Shaping a minibinder against the bacterial ATP synthase epsilon chain

The target is the epsilon chain, a small subunit of the rotor of bacterial ATP synthase. The site is a face of its beta-strand domain, together with the adjoining loops and a helix near the C-terminus.

Target sequence: MSSATMTTENTFKFALVSPERILMSEDIKMVTVPGDDGDFGVLPNHAPLLSSLRDGIAVILRADGTEEKVFVSGGFADVNDNVCTILAEDAAALSDLDRAALEAEREKTSEHLKMVDEEEHDDLIKRTRLVRKLERIETKLALIA

The starting design, an 83-residue minibinder: MAERVELLLDIEVVDPDDGDDDVVTISLWRVEDDDGEDVRYFVMLRYKGRVIFAQIDEEMVEELLELDDPDEILEAVEEALAQ

Modelled complex:
Amino acid sequence: MSSATMTTENTFKFALVSPERILMSEDIKMVTVPGDDGDFGVLPNHAPLLSSLRDGIAVILRADGTEEKVFVSGGFADVNDNVCTILAEDAAALSDLDRAALEAEREKTSEHLKMVDEEEHDDLIKRTRLVRKLERIETKLALIA
Amino acid sequence: MAERVELLLDIEVVDPDDGDDDVVTISLWRVEDDDGEDVRYFVMLRYKGRVIFAQIDEEMVEELLELDDPDEILEAVEEALAQ
Repeated sequence: MSSATMTTENTFKFALVSPERILMSEDIKMVTVPGDDGDFGVLPNHAPLLSSLRDGIAVILRADGTEEKVFVSGGFADVNDNVCTILAEDAAALSDLDRAALEAEREKTSEHLKMVDEEEHDDLIKRTRLVRKLERIETKLALIA
Repeated sequence: MAERVELLLDIEVVDPDDGDDDVVTISLWRVEDDDGEDVRYFVMLRYKGRVIFAQIDEEMVEELLELDDPDEILEAVEEALAQ
């Protein structure tokens, strides 16, 4: 009798998650993701897929037709059973990025990297972490310029 | 319907081959949905721009988390990914 009670048509479940928090969890129409082998789009009933992602922008087309752009880094996309999950080490909506905060973080990270090069130059692991953090900051700054 | 993600392991290991200065990144992810009813685990290895990852079972996760030595963790992950 109530077979016509669908919340949204032509949508699928989407989640964007990073450690310790969920950035987005809703039904959407489409997401375009920055796959390592090239950008790809996910639509309702997409075939199963597990793909690593390069640093870049996921573009989400919401059920109401609006778009959301989210920076993602260090992650992968998992598509199955009409559900798409992006898991990322670092993720942020472009609209939430603050240039002044990013510039301050860049200065702090650059100073820390300089100290490692001068005083702890054989600590390859710490240096690598700082370089990657700085790359993410620079990418975010470039995206909001 | 919201998923939760936890990064169970996030380490860097110096590649022991020939004393090269390259670093391998290993991460272990726990993905949980719907109040923890469905849990999946993934391991990711990144080296020189190459990424290899796979879903793994809980037994492998427990084995990895019991190791203290980064070099042993790398060896176990490489073995798991070679499947």

The binder presents four strands to the site. They meet a largely nonpolar patch formed by the target's V17, P19, L50, F76 and L87, bordered by the charged K13, D78 and E89, and reach L124, I125 and R129 on the target's helix. All structures and binding outcomes described here come from a prediction model, not from experiment. Each design is built from the current lead, initially the starting design, and compared with it. Edits always refer to binder residues.

The first design carries R46N, and predicted binding is much weaker. R46, on the binder's third strand, lies near the target's R132, so removing its charge might be expected to relieve repulsion. Yet the variant cannot be placed reliably on the target, and the original contacts do not explain why.

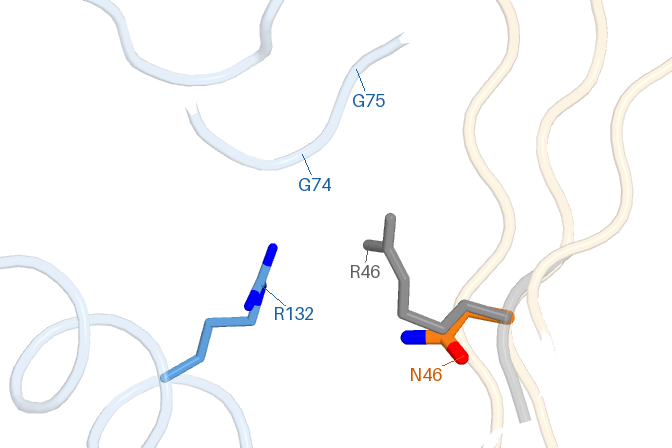
R46N laid onto the earlier pose near the target's G74, G75 and R132, with the old side chain gray, the new one orange and target residues blue. Here and below, any dashes link polar atoms that lie close in one sampled model; the description keeps to bonds found in a majority of the models.

E12K and F42L come next, and computed binding goes down sharply. E12, on the first strand, forms a salt bridge with the target's R129, while F42, on the third, rests against the target's L50 and F76. No dependable pose emerges for the variant. Lysine would face a like charge and leucine offers less surface than a ring, so either edit could be responsible.

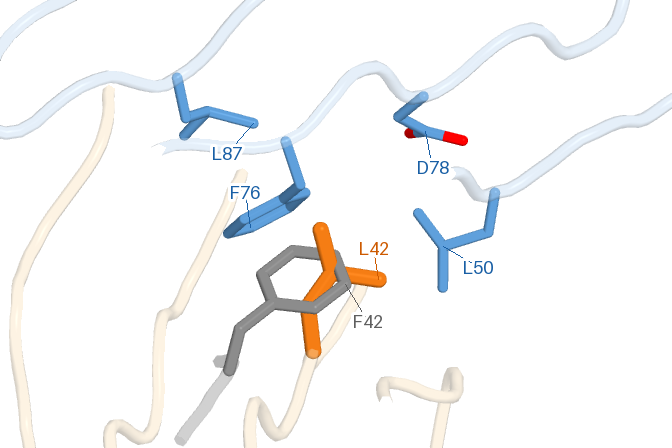
F42L beside the target's L50, F76, D78 and L87.

The pairing of M1F with V5L is strongly disfavored by the calculation. The binder's terminal M1 lies against the target's K13, and V5, on the first strand, touches the target's V17 and L87. Both replacements are bulkier and may fit poorly, but the variant's placement is too uncertain to tell.

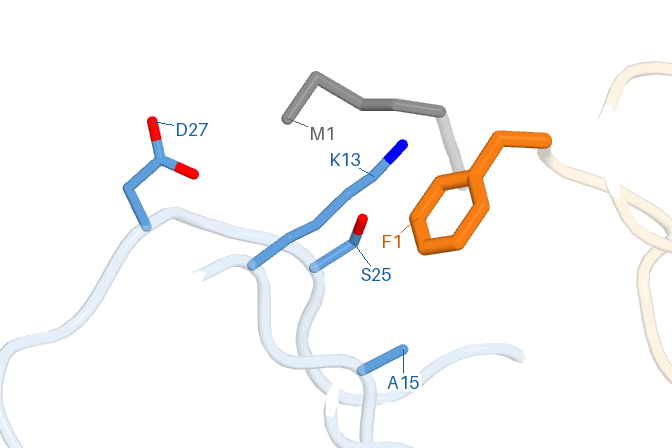
M1F near the target's K13, A15, S25 and D27.

With F42A alone, predicted affinity falls steeply. The model again finds no convincing arrangement of the two chains. Alanine removes the ring that covers the target's L50 and F76, which suggests that this nonpolar contact helps anchor the binder.

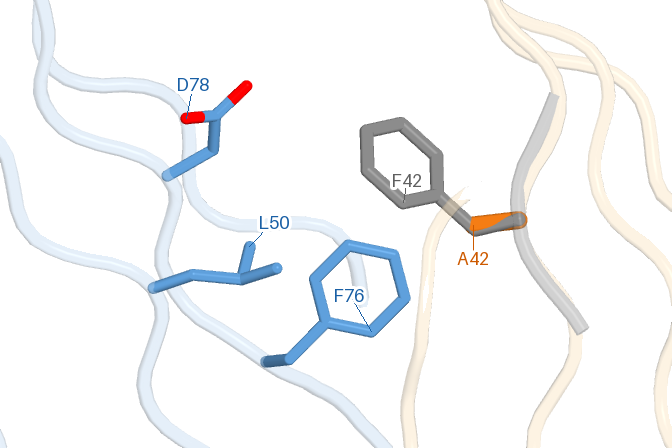
F42A laid onto the earlier pose, with the target's L50, F76 and D78.

The next design introduces S27Y, and predicted binding is much stronger. Serine at this second-strand position only grazes the target's E89. Tyrosine reaches the target's P19 and E89 and hydrogen bonds to the latter, plausibly because a ring tipped with a hydroxyl suits a place where nonpolar and charged surfaces meet. The pose also shifts: the binder's D22, V23 and T25 gain polar contacts with the target's R132, while M1, V5 and W29 give up some packing. This design becomes the current lead.

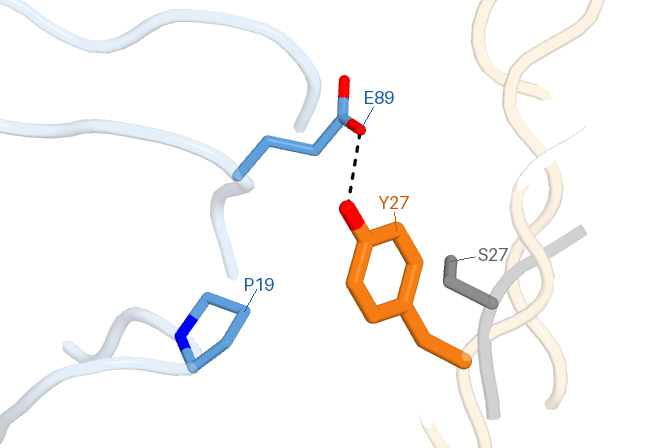
S27Y with the target's P19 and E89.

On this background, F42I sends computed binding far down. The binder's phenylalanine now spans the target's L50, F76 and D78, whereas isoleucine retains only F76. Hydrophobicity alone appears insufficient here, and the reach and flat face of the ring probably matter.

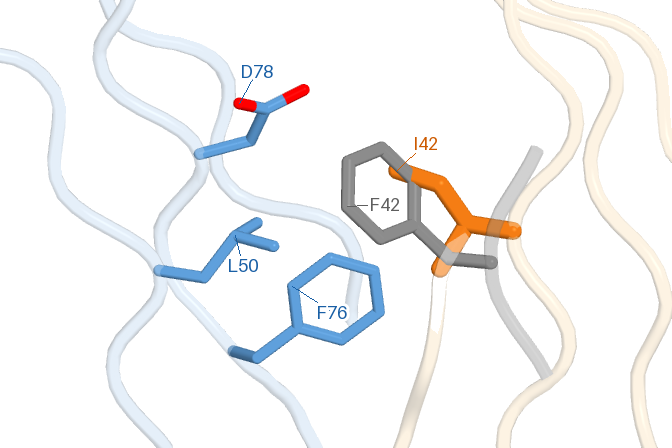
F42I against the target's L50, F76 and D78.

E3I is favored by the calculation. Glutamate in the binder's N-terminal loop has no lasting contact with the target, but isoleucine settles against the target's K13, F14, A15 and V83. A branched hydrocarbon can be buried on this surface more cheaply than a carboxylate, which likely outweighs the packing lost by the binder's M1 and D34. The current lead now holds S27Y and E3I.

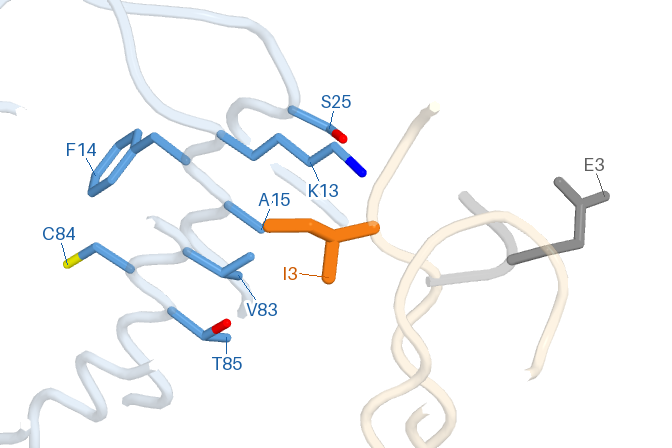
E3I with the target's K13, F14, A15 and V83, the old binder laid onto the new pose.

When V5F is combined with R40L, predicted affinity falls a long way. Phenylalanine extends the binder's contact from the target's V17 to A15, I22, T85 and L87, but the nearby binder residue I3 loses the target's F14 and A15. On the third strand, leucine gives up the salt bridge that R40 makes with the target's D78. Crowding and lost charge pairing may both contribute, and a wider contact at one position is evidently no guarantee of a gain.

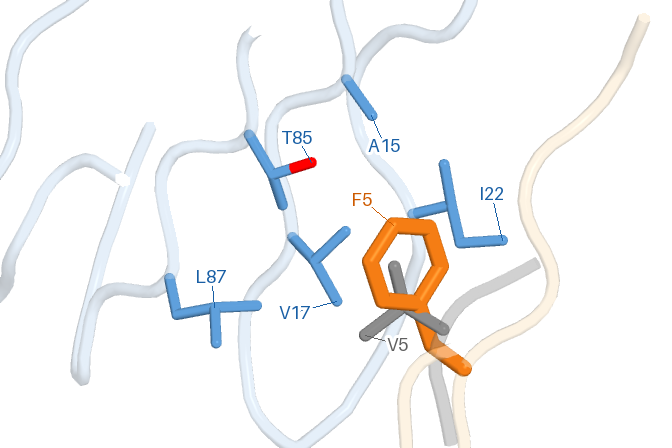
V5F among the target's A15, V17, I22, T85 and L87.

With R40Q as the only edit, predicted binding is weaker. Arginine pairs with the target's D78 and lies along N80, while the shorter, neutral glutamine scarcely reaches D78. The binder's F42 also loses the target's L50. Since neither leucine nor glutamine holds on to D78, the position seems to call for length and positive charge.

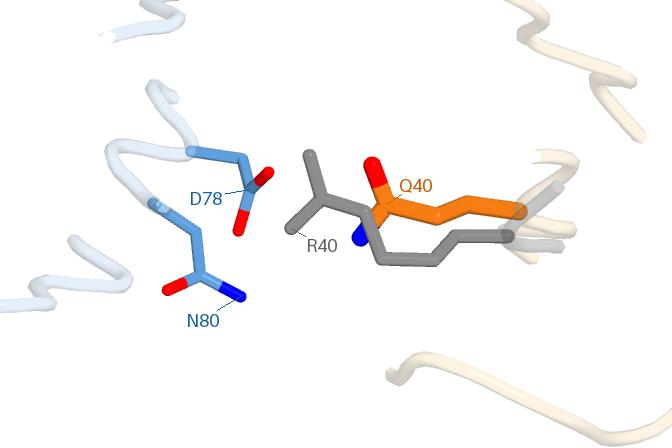
R40Q near the target's D78 and N80.

Computed binding goes down heavily for W29V together with V51Q. The binder's W29, on the second strand, covers the target's V17, S18, P19 and L87, and valine leaves only a faint touch on L87. On the fourth strand, glutamine trades the packing of V51 on the target's G74 for a hydrogen bond to the backbone of the target's L53. Loss of the broad indole surface is a likely cause, although the two edits are not separated.

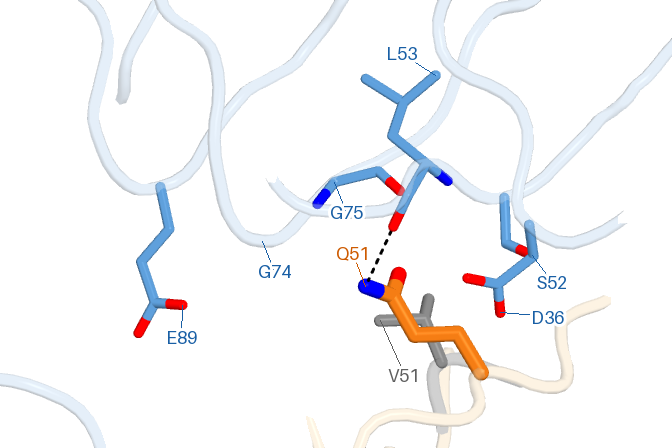
V51Q with the target's S52, L53, G74 and G75.

The design with V14Y and D21V is disfavored by the calculation. Both positions face the target's helix. Tyrosine keeps the first-strand contact with the target's I125 and adds packing and a backbone hydrogen bond to L124, which binder loop residue 21 touches before and after. These local changes do not explain the decline, though the salt bridge between the binder's D22 and the target's R132 disappears.

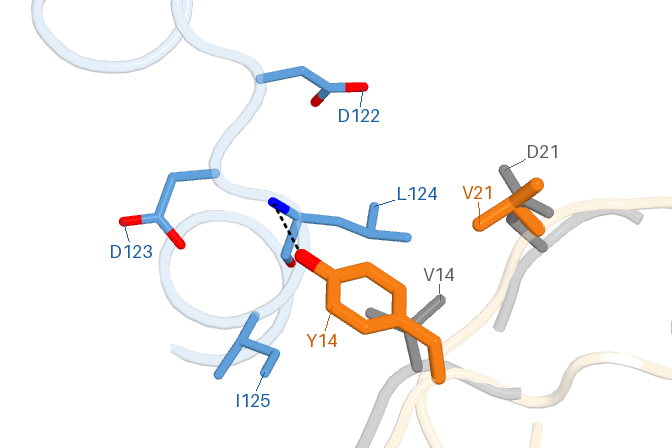
V14Y and D21V beside the target's D122, D123, L124 and I125.

R46N is then tried with F53P, and predicted affinity rises. In the current lead, R46 forms a salt bridge with the target's E89 but still sits near R132. Asparagine hydrogen bonds to E89 without that repulsion. On the fourth strand, proline retains the contacts of F53 with the target's L50, S52 and F76, losing S51, and the binder's W29 regains the target's F76. Both edits are carried forward. R46N alone was strongly disfavored in the starting design, so its effect may depend on the proline or on the shifted pose, and neither edit can be credited separately.

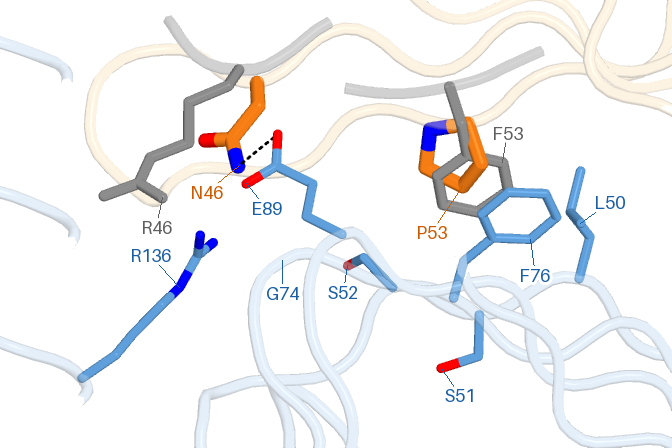
F53P and R46N with the target's L50, S52, G74, F76 and E89.

D21P with E78K leaves predicted binding essentially unchanged. The binder's loop position 21 just brushes the target's L124 with either side chain, and its position 78, on the second helix, makes no persistent contact. Neither edit is kept.

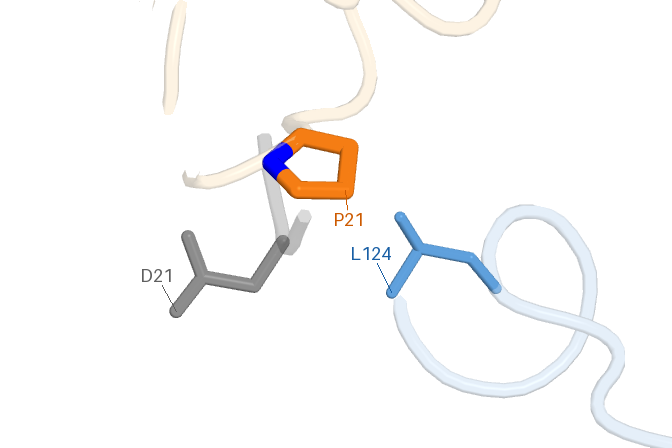
D21P next to the target's L124.

For V24A with M44Q, computed binding goes up. Position 24, on the binder's second strand, stays clear of the target. M44, on the third, lies against the target's G74, G75 and F76, and glutamine keeps the F76 contact while hydrogen bonding to the backbone of G74. The binder's N46 now bonds to that backbone too, and its Y27 recovers a contact with the target's P19 that had lapsed. Glycine leaves the main chain accessible to amides, making M44Q the more plausible contributor, though it is not tested alone. Both edits enter the current lead.

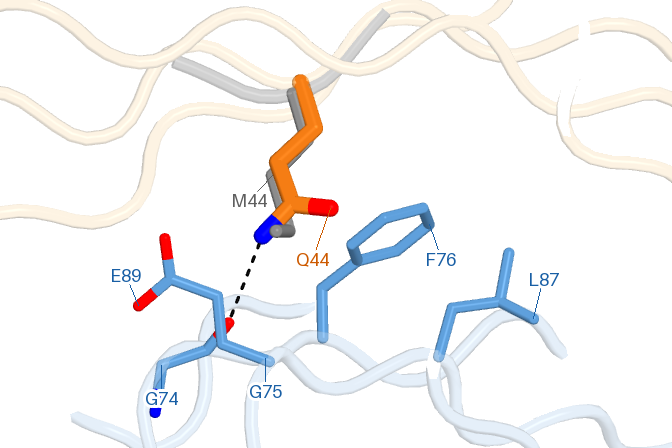
M44Q with the target's G74, G75 and F76.

The calculation is indifferent to P16V. Neither proline nor valine in this binder loop engages the target, and a new contact between the binder's D33 and the target's K13 brings no clear benefit. The current lead stands.

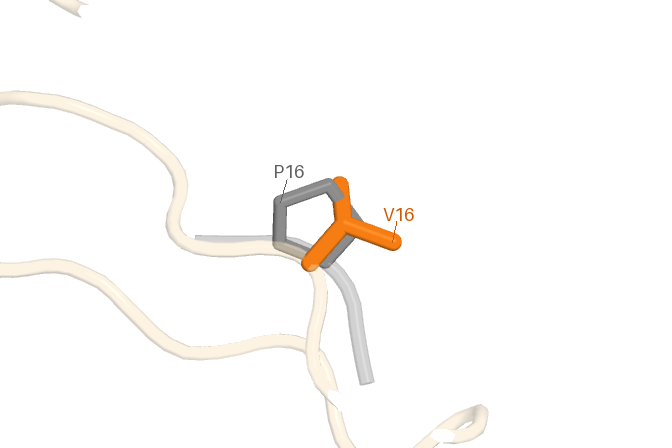
P16V, with no target residue close enough to be drawn.

Predicted affinity holds about level with D38G and E63K. Glycine removes a binder loop carboxylate from the vicinity of the target's D81, while position 63, on the first helix, lies outside the interface. The like-charge pairing may cost little at an exposed edge, and the edits are not retained.

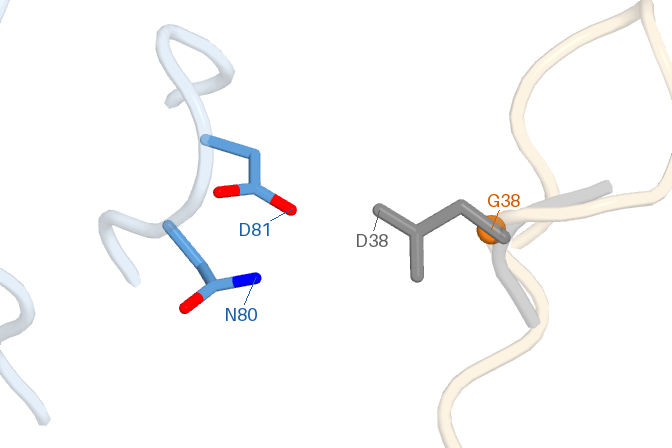
D38G near the target's N80 and D81.

P70K makes no appreciable difference to computed binding. The position belongs to the binder's second helix, where neither residue has a stable contact with the target, so the added charge presumably faces solvent. Proline stays.

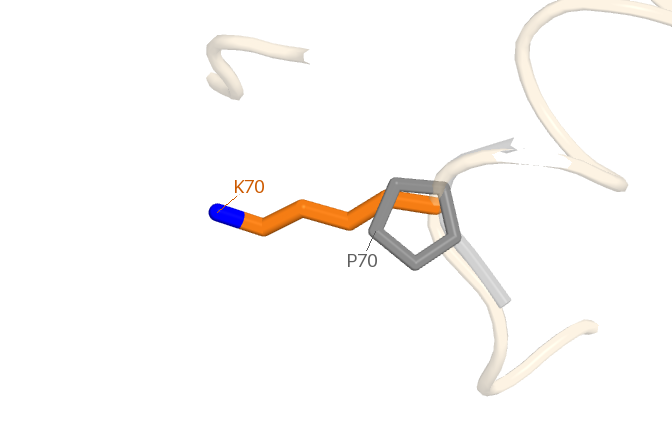
P70K, shown without target residues because none lies close enough.

With V31I, predicted binding is about as strong as before. Valine on the second strand skims the target's T85 and L87. The larger isoleucine sits more firmly on T85, but the binder's V5 loses the target's L87, and the two changes may cancel. The current lead is unchanged.

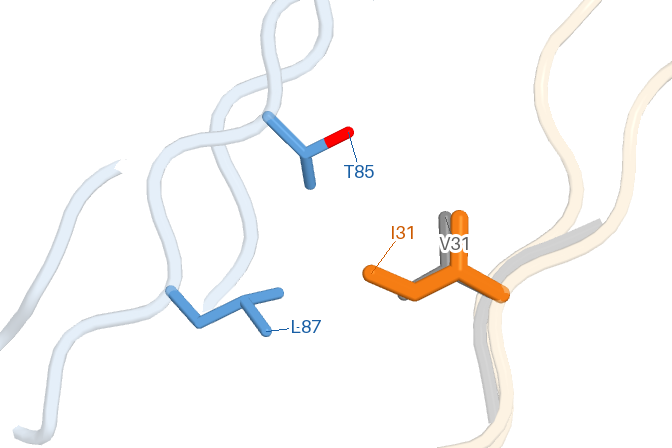
V31I against the target's T85 and L87.

A2K together with V77A is neither favored nor disfavored by the calculation. Lysine in the N-terminal loop drops alanine's marginal contact with the target's S25, and position 77, on the second helix, remains away from the target. The binder's Y27 loses the target's P19 without evident cost, and the edits are set aside.

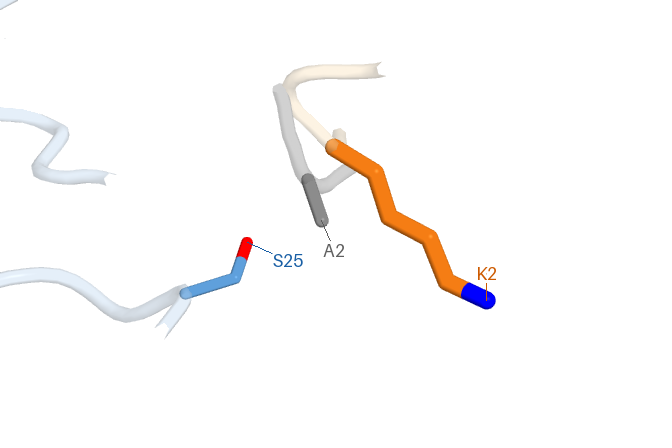
A2K near the target's S25.

The best design overall is therefore the one obtained with V24A and M44Q, which also carries E3I, S27Y, R46N and F53P. Its predicted binding is much stronger than that of the starting design, and its interface is modelled with confidence.

Final sequence: MAIRVELLLDIEVVDPDDGDDDVATIYLWRVEDDDGEDVRYFVQLNYKGRVIPAQIDEEMVEELLELDDPDEILEAVEEALAQ

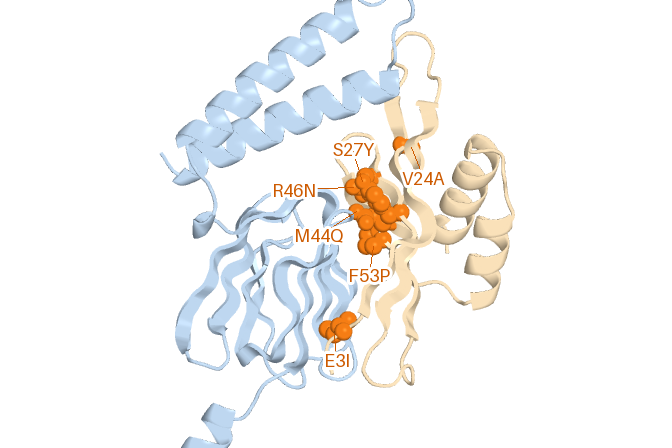
The final complex, with the target pale blue, the binder pale orange and the side chains that differ from the start as orange spheres.

The predictions favor a binder that covers the target's nonpolar patch with aromatic side chains: phenylalanine at binder position 42 against the target's L50 and F76 and, on less direct evidence, tryptophan at 29 over the target's P19 and L87. Tyrosine at binder position 27 bridges the target's P19 and E89, and isoleucine at 3 extends the packing to the target's F14, A15 and V83. Compact nonpolar residues at binder positions 5, 14, 23, 51 and 53 complete the modelled surface.

Around this core, the predictions favor polar groups with definite partners. Arginine at binder position 40 pairs with the target's D78, and the retained glutamate at 12 with the target's R129. Amides at binder positions 44 and 46 engage the target's G74 backbone, and the latter also E89, although their support comes from paired edits and N46 is favored only in the later setting. The clearest things to avoid are a smaller, aliphatic residue at binder position 42 and loss of the charge at 40. Added bulk at 5 or 14 and charge reversal at 12 appear only in disfavored pairs and warrant caution, while the edits confined to the binder's helices and to loop positions with little or no target contact offer no predicted gain.